Side-chain substitutions in a nanobody directed at a streptococcal DNA-binding protein

The target was a DNA-binding protein from Streptococcus, possibly a single domain of it, with the sequence: MQRLEVYKNYQHLYDLRMAILLNLSTIYLYNQDRNMCKQICYTLLEDAKNKKSYDRLAICYVRIGICTDDSKLIQKGFSLLELTDETSMLAHLKKEVETYHQPKEI

The starting nanobody, numbered sequentially along its chain, was: QVQLQESGGGLVQAGGSLRLSCAVSGITVSDAINYWYRQAPGKQRELVAIIIGDDSAKYADSAKGRFTISRDNTKNTVYLQMDNLKPEDTAVYYCNATNGYDDYWGQGTQVTVSS

Computed backbone of the complex, before any changes:
Amino acid sequence: MQRLEVYKNYQHLYDLRMAILLNLSTIYLYNQDRNMCKQICYTLLEDAKNKKSYDRLAICYVRIGICTDDSKLIQKGFSLLELTDETSMLAHLKKEVETYHQPKEI
Amino acid sequence: QVQLQESGGGLVQAGGSLRLSCAVSGITVSDAINYWYRQAPGKQRELVAIIIGDDSAKYADSAKGRFTISRDNTKNTVYLQMDNLKPEDTAVYYCNATNGYDDYWGQGTQVTVSS
Repeated sequence: MQRLEVYKNYQHLYDLRMAILLNLSTIYLYNQDRNMCKQICYTLLEDAKNKKSYDRLAICYVRIGICTDDSKLIQKGFSLLELTDETSMLAHLKKEVETYHQPKEI
Repeated sequence: QVQLQESGGGLVQAGGSLRLSCAVSGITVSDAINYWYRQAPGKQRELVAIIIGDDSAKYADSAKGRFTISRDNTKNTVYLQMDNLKPEDTAVYYCNATNGYDDYWGQGTQVTVSS
């Protein structure tokens, strides 16, 4: 197997793993497992920084903010999406905050 | 201890230029994501520019084409070059850095643009 072809396959597997982790973080958030969602989002955050992905960065900020009850971090994520004109993603994440960052009533 | 100190603000006539500096100590700027915010009187603080790495920058619509965020890793300093300034750019400008865990702010520097 050529070295270049092995390298390309590892990069595809790494990117696939990041996509799977993004989906897992969504599932853990929806199941209200904040600790697991947070841990996954920190891994995704490091990848978003390395890839210079503003969308992933904002998703991580908002979800970590929900999971740690950090309204300032949530707002940082929103501001980033406003700056990058990602209106559809902004609306989606605002609904996530409304659903999963509510004070506990019981 | 982490400190961010802004400088380079002041009074300038419309159409002029200013360069803001943010000297960072206690962390390495290349390990963080770096931002410039501004807050005009009576308005909410708004994100103006972000830089990831040395070459990936994004700007608010009000800043595009006029402002440039950059950094000098050897001086551990973040810059905001502001050209073709307008009275509506009048605000306190804040530098901000985060590594995703910690969020650091400077004290701000006043920029006043007269017509």

All structures and binding outcomes here are predictions from modeled complexes, not measurements.

The first round made I to V at position 50 in CDR2 and T to W at position 98 in CDR3. Computed against the starting nanobody, the pair was positive for binding. Valine kept isoleucine's contacts with target Y54 and L80. Threonine had rested only against target K76, whereas tryptophan also reached Y61 and L73. The broad indole plausibly buried more nonpolar surface, although neither substitution was tested alone. Both were carried forward into the parent sequence, the best design so far.

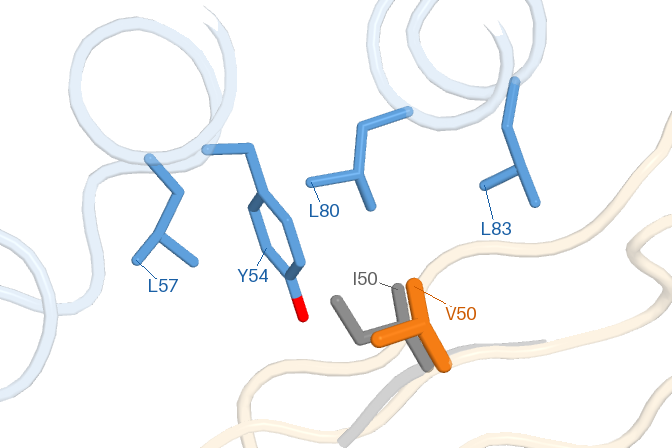
I to V at binder position 50 among target Y54, L57, L80 and L83, with the old side chain gray, the new one orange and target residues blue. These views use one predicted model apiece and draw its polar contacts as dashes; some don't hold up in repeat predictions, and the text doesn't count them.

Next came D to E at position 54 in CDR2 and W to D at position 98. Placed in the parent sequence, they seemed inconsequential for predicted binding and were not kept. Position 54 made no steady contact either way. Aspartate 98 gave up target L73 but formed a hydrogen bond to Y61 and a salt bridge with K76, so polar pairing may have compensated for the missing ring.

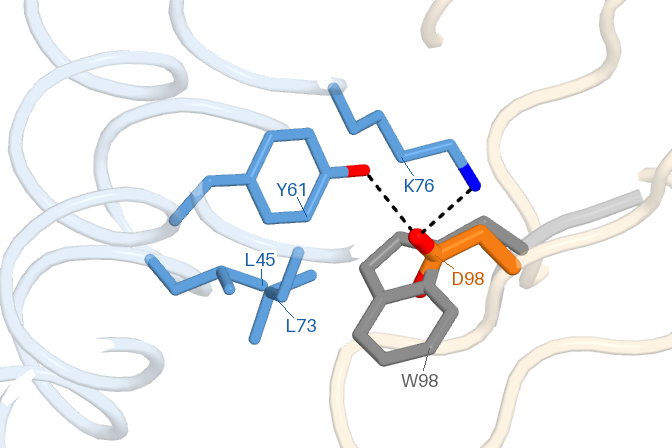
W to D at binder position 98, with target L45, Y61, L73 and K76.

The third round combined I to F at position 52 in CDR2 with N to G at position 99 and G to F at position 100 in CDR3. Our model estimated that binding barely changed, and the parent sequence stood. Phenylalanine 52 added target K49 to isoleucine's contacts with K52, Y54 and L57, and phenylalanine 100 met target E46. However, position 99 lost a backbone hydrogen bond to target K49, and binder V50 lost both its partners. Gains and losses may have canceled.

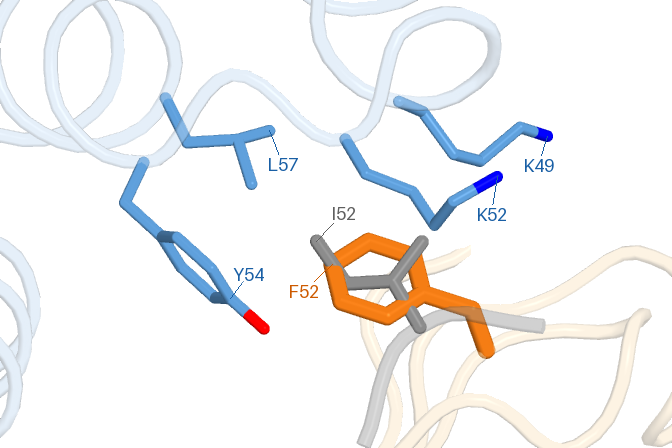
I to F at binder position 52, with target K49, K52, Y54 and L57.

The fourth round looked at Y to M at position 35 in CDR1 and Y to R at position 101 in CDR3. The prediction was reduced binding, and the pair was dropped. Methionine lay against target Y61 and K76 without tyrosine's hydrogen bond to Y61, while arginine preserved the contact with target Y42. Binder Y37 and W98 both lost hold of target K76, suggesting a looser fit around that lysine.

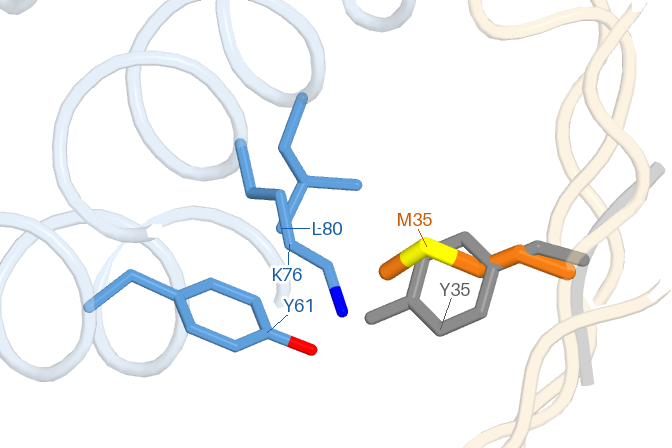
Y to M at binder position 35, with target Y61, K76 and L80.

When Y replaced I at position 52, predicted binding went down sharply, and no reliable complex emerged. Isoleucine had nestled among target K52, Y54 and L57. Since phenylalanine had been accommodated in the third round, albeit with other substitutions, the added hydroxyl may have lacked room or a partner. The parent sequence kept its isoleucine.

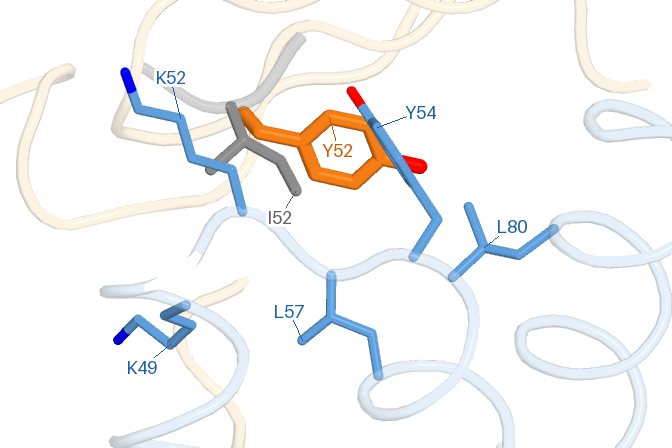
I to Y at binder position 52, laid onto the parent's pose, with target K49, K52, Y54, L57 and L80.

The sixth round made I to L at position 52 and S to L at position 56, both in CDR2. Computed against the parent sequence, they were strongly negative for binding, with no dependable placement, and were discarded. Serine 56 had touched target K52 and hydrogen-bonded to Y54 through both backbone and side chain. Leucine is bulkier and cannot supply the side-chain bond, a possible cause alongside the altered branching at 52.

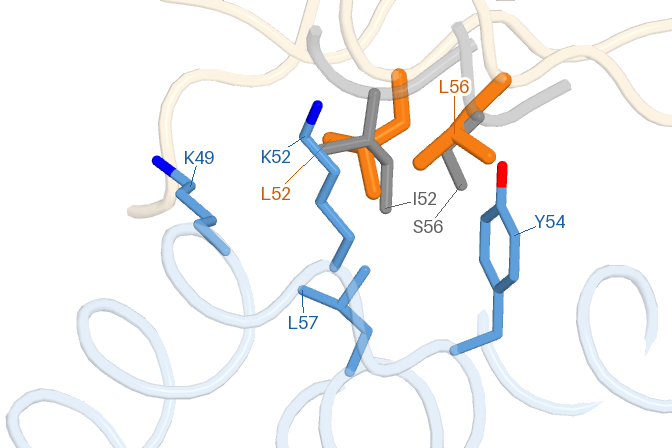
I to L at binder position 52 and S to L at 56, with target K49, K52, Y54 and L57.

G to Y at position 53 in CDR2 seemed highly unfavorable to predicted binding and was not retained. Glycine had only grazed target K52. Tyrosine lay against target K49 and L57, the very residues that binder I33 now lost, and binder Y35 shifted its hydrogen bond from target Y61 to S79. The new ring apparently displaced an established contact instead of filling a vacancy.

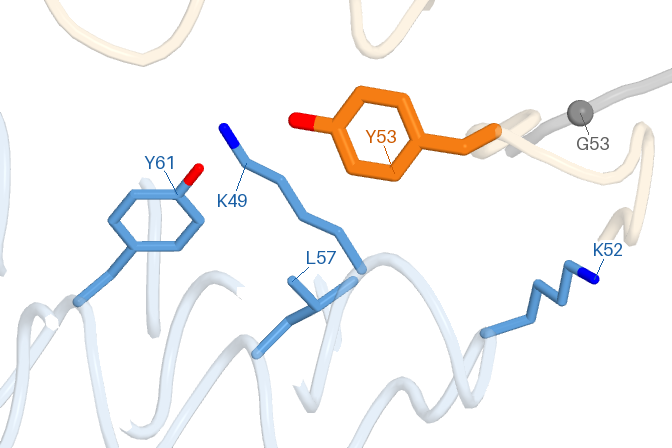
G to Y at binder position 53, with target K49, K52, L57 and Y61.

For N to D at position 96 in CDR3, our model estimated essentially no change in binding, and asparagine stayed. A hydrogen bond to target K76 became a salt bridge. That lysine was already paired with binder D103, so a second carboxylate may have offered little beyond the cost of shedding its water.

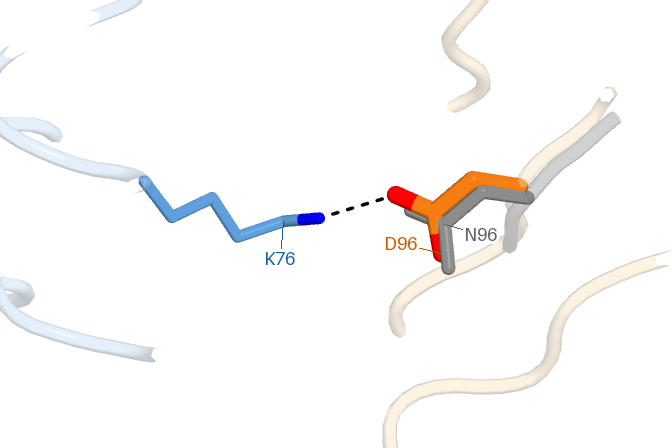
N to D at binder position 96, with target K76.

The ninth round examined S to L at position 56 with K to I at position 58 in CDR2. Predicted binding was greatly reduced, the complex could not be modeled with confidence, and neither was kept. Lysine 58 had stretched across target Y54, L83 and T84, a span that the shorter isoleucine might not cover. Leucine 56 had now appeared in two such collapses, though never alone.

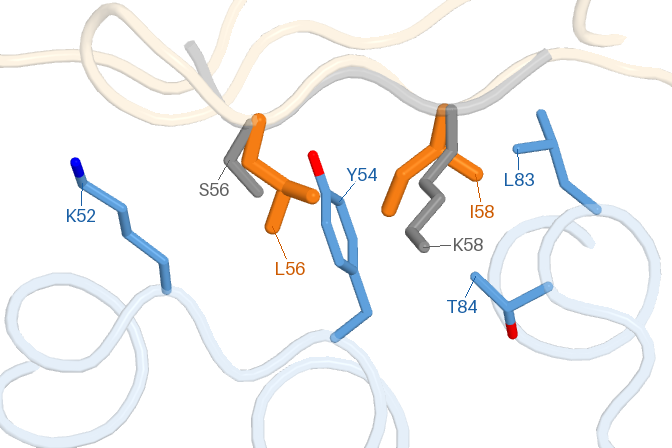
K to I at binder position 58 and S to L at 56, laid onto the parent's pose, with target K52, Y54, L83 and T84.

With I to F at position 51, I to L at position 52 and A to S at position 57, all in CDR2, predicted binding went down, and the parent sequence remained. Leucine kept isoleucine's three partners, and positions 51 and 57 had little target contact before or after. Binder D55, however, lost its salt bridge with target K52, perhaps because the loop had subtly changed shape.

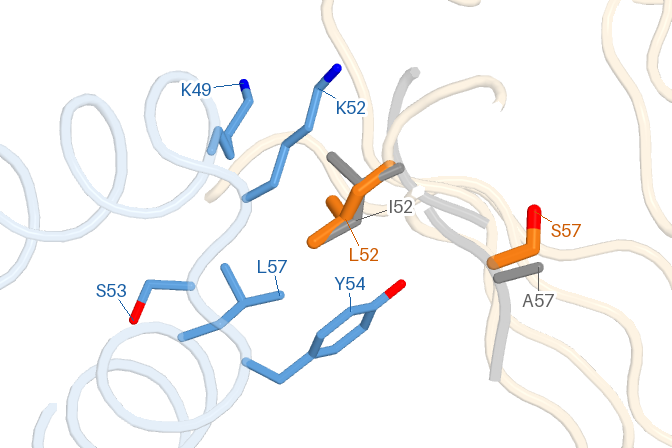
I to L at binder position 52 and A to S at 57, with target K49, K52, S53, Y54 and L57.

The eleventh round brought Y to H at position 35, V to P at position 50 and N to T at position 96. The computed effect on binding was strongly negative, and the set was rejected. Histidine still hydrogen-bonded to target Y61 and threonine to K76, while proline added L83 to valine's contacts. Binder Y37 and W98 lost target K76, but the contacts hardly explained so large a decline.

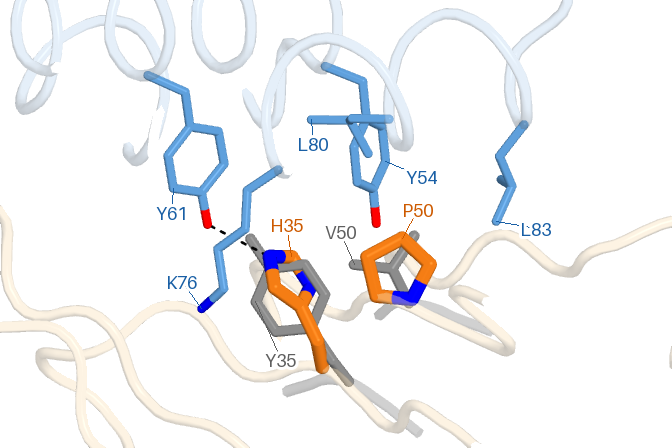
V to P at binder position 50 and Y to H at 35, with target Y54, Y61, K76, L80 and L83.

I to E at position 33 in CDR1 appeared unfavorable to modeled binding and was left behind. Isoleucine had packed against target K49 and L57. Glutamate did not pair with that lysine, and instead left both residues to hydrogen-bond with target Y61. The new bond probably failed to repay the loss of nonpolar contact.

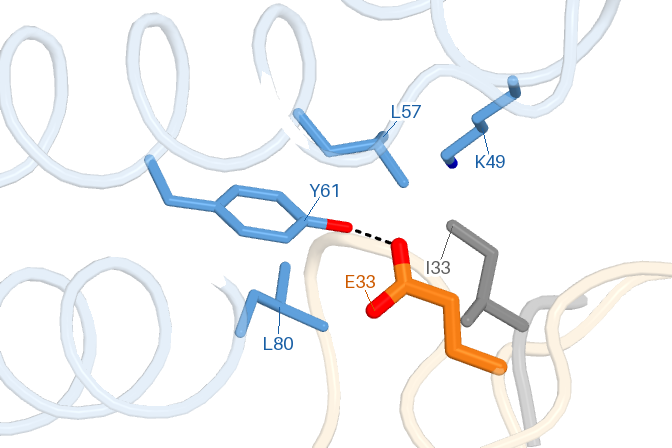
I to E at binder position 33, with target K49, L57, Y61 and L80.

The thirteenth round joined Y to H at position 35, I to R at position 51 and D to Y at position 55 in CDR2. Our model estimated much diminished binding, so none was adopted. Histidine kept the bond to target Y61 but left K76, and position 51 stayed peripheral. Tyrosine 55 merely leaned on target K52, where aspartate had made a salt bridge. Either loss could have contributed.

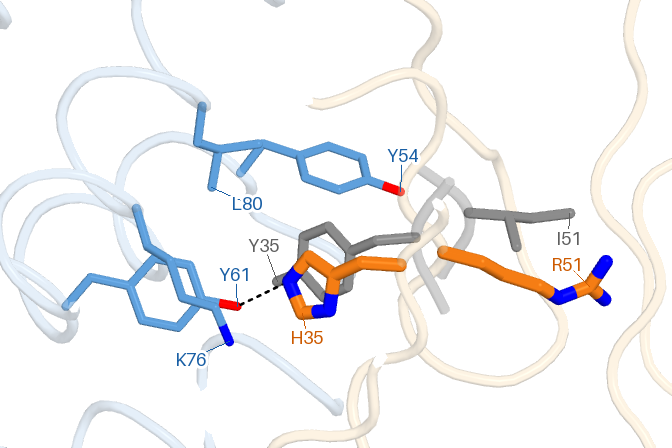
Y to H at binder position 35 and I to R at 51, with target Y54, Y61, K76 and L80.

I to F at position 52 was then examined with D to Y at position 55. The prediction was far weaker binding, with no credible pose, and the parent sequence stood. Phenylalanine 52 had been tolerated while aspartate 55 was present, so suspicion fell on removing the charge partner of target K52, or on crowding that lysine with two rings.

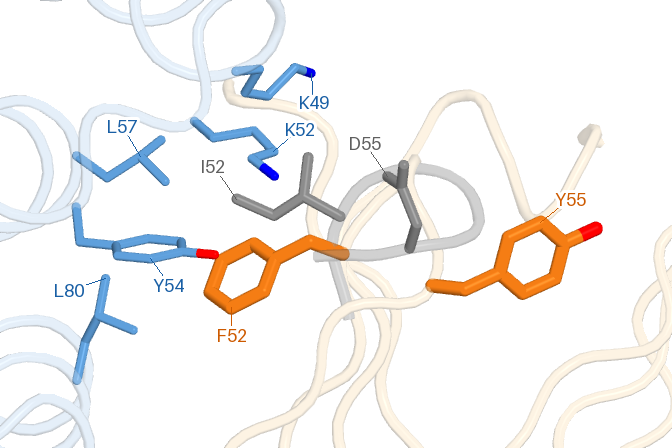
I to F at binder position 52 and D to Y at 55, with target K49, K52, Y54, L57 and L80.

When R replaced N at position 99, predicted binding went up. The contacts did not explain this: the backbone hydrogen bond to target K49 disappeared, and arginine found no steady partner. Elsewhere, binder I52 gained target K49 and binder W98 lost K76. An indirect effect on the CDR3 loop was possible. The substitution entered the parent sequence.

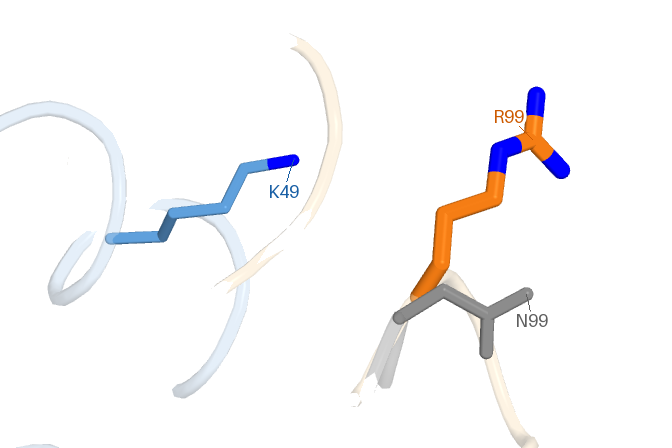
N to R at binder position 99, with target K49.

S to T at position 56, computed against this new parent sequence, was negative for binding and was not kept. Threonine preserved the backbone hydrogen bond to target Y54 but traded the side-chain bond for simple packing. Its extra methyl may have turned the hydroxyl away. Together with the leucine variants, this suggested a site suited to a small, precisely placed hydroxyl.

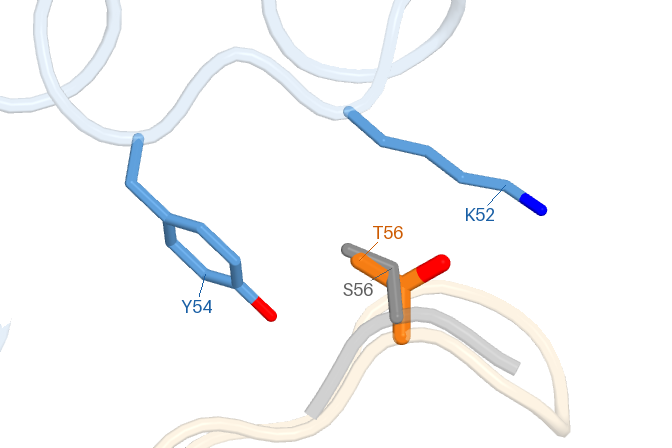
S to T at binder position 56, with target K52 and Y54.

The seventeenth round made Y to F at position 35, R to K at position 99 and Y to R at position 101. In the parent sequence they seemed favorable to predicted binding, and all three were carried forward. Phenylalanine gave up the hydrogen bond to target Y61 but packed against Y61, K76 and L80. Lysine 99 had no steady contact, and arginine 101 kept target Y42 while adding a hydrogen bond to Q39. Credit could not be divided, but the poorer methionine and histidine variants hinted that a six-membered ring mattered more at 35 than a hydrogen bond.

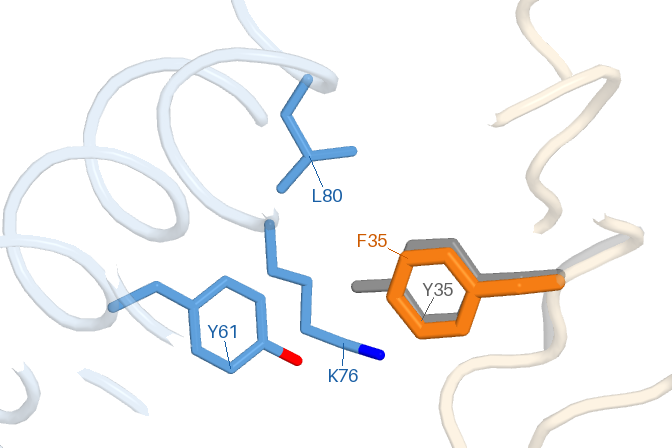
Y to F at binder position 35, with target Y61, K76 and L80.

For I to R at position 52, N to D at position 96 and G to P at position 100, our model estimated severely diminished binding and found no trustworthy arrangement. The set was dropped. Aspartate 96 had been neutral earlier, and glycine 100 had only brushed target E46. Arginine would have brought positive charge beside target K49 and K52, where isoleucine had packed, although proline could also have distorted CDR3.

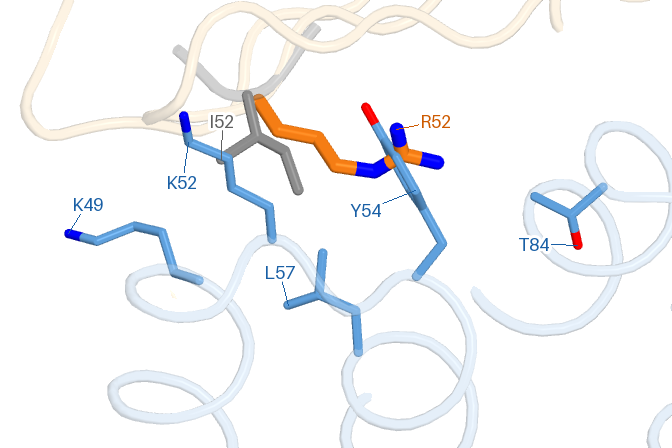
I to R at binder position 52, laid onto the parent's pose, with target K49, K52, Y54, L57 and T84.

The nineteenth round looked at I to M at position 52, W to Y at position 98 and R to M at position 101. Predicted binding was greatly reduced, and the parent sequence was retained. Methionine 52 exchanged target K49 for S53 and L57, tyrosine 98 exchanged target L45 for K76, and methionine 101 reached target I64 but lost the bond to Q39. Binder S56 also lost its side-chain bond to target Y54. The new packing apparently did not make up for these losses.

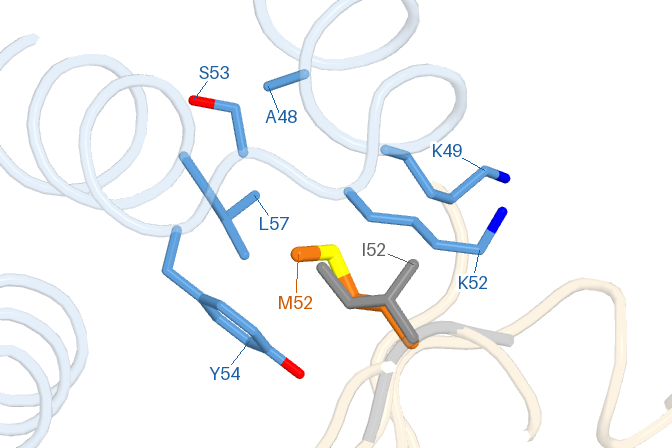
I to M at binder position 52, with target A48, K49, K52, S53, Y54 and L57.

The best design was therefore that of the seventeenth round, carrying F35, V50, W98, K99 and R101. It had a confidently modeled interface and was predicted to bind far better than the starting nanobody. Its sequence was: QVQLQESGGGLVQAGGSLRLSCAVSGITVSDAINFWYRQAPGKQRELVAVIIGDDSAKYADSAKGRFTISRDNTKNTVYLQMDNLKPEDTAVYYCNAWKGRDDYWGQGTQVTVSS

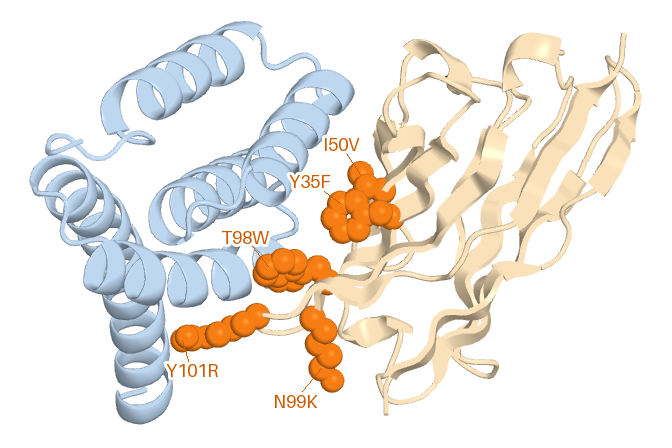
The whole final complex, with the target pale blue, the binder pale orange and side chains that differ from the start as orange spheres.

The predictions favored a binder that covered this largely helical surface with nonpolar side chains and met its lysines with polar ones. Around target K49, K52, Y54 and L57, they favored isoleucine at binder positions 33 and 52, glycine at 53, aspartate at 55 and serine at 56, with binder L47, V50 and K58 extending across the patch around target L80 and L83. Near target Y61, the preferred design had phenylalanine at 35 and tryptophan at 98, though an aspartate at 98 was tolerated. Target K76 was held by binder Y37, N96 and D103, and target Q39 and Y42 by binder R101. A basic residue at 99 was favored for no evident structural reason.

The predictions argued against an acid at 33, a bulky ring at 53, tyrosine at 52 and even slight enlargement at 56. Less directly, they disfavored histidine at 35, arginine at 52 and loss of the salt bridge at 55. CDR2 was best left largely intact, since added contacts were of little computed value when they displaced existing ones.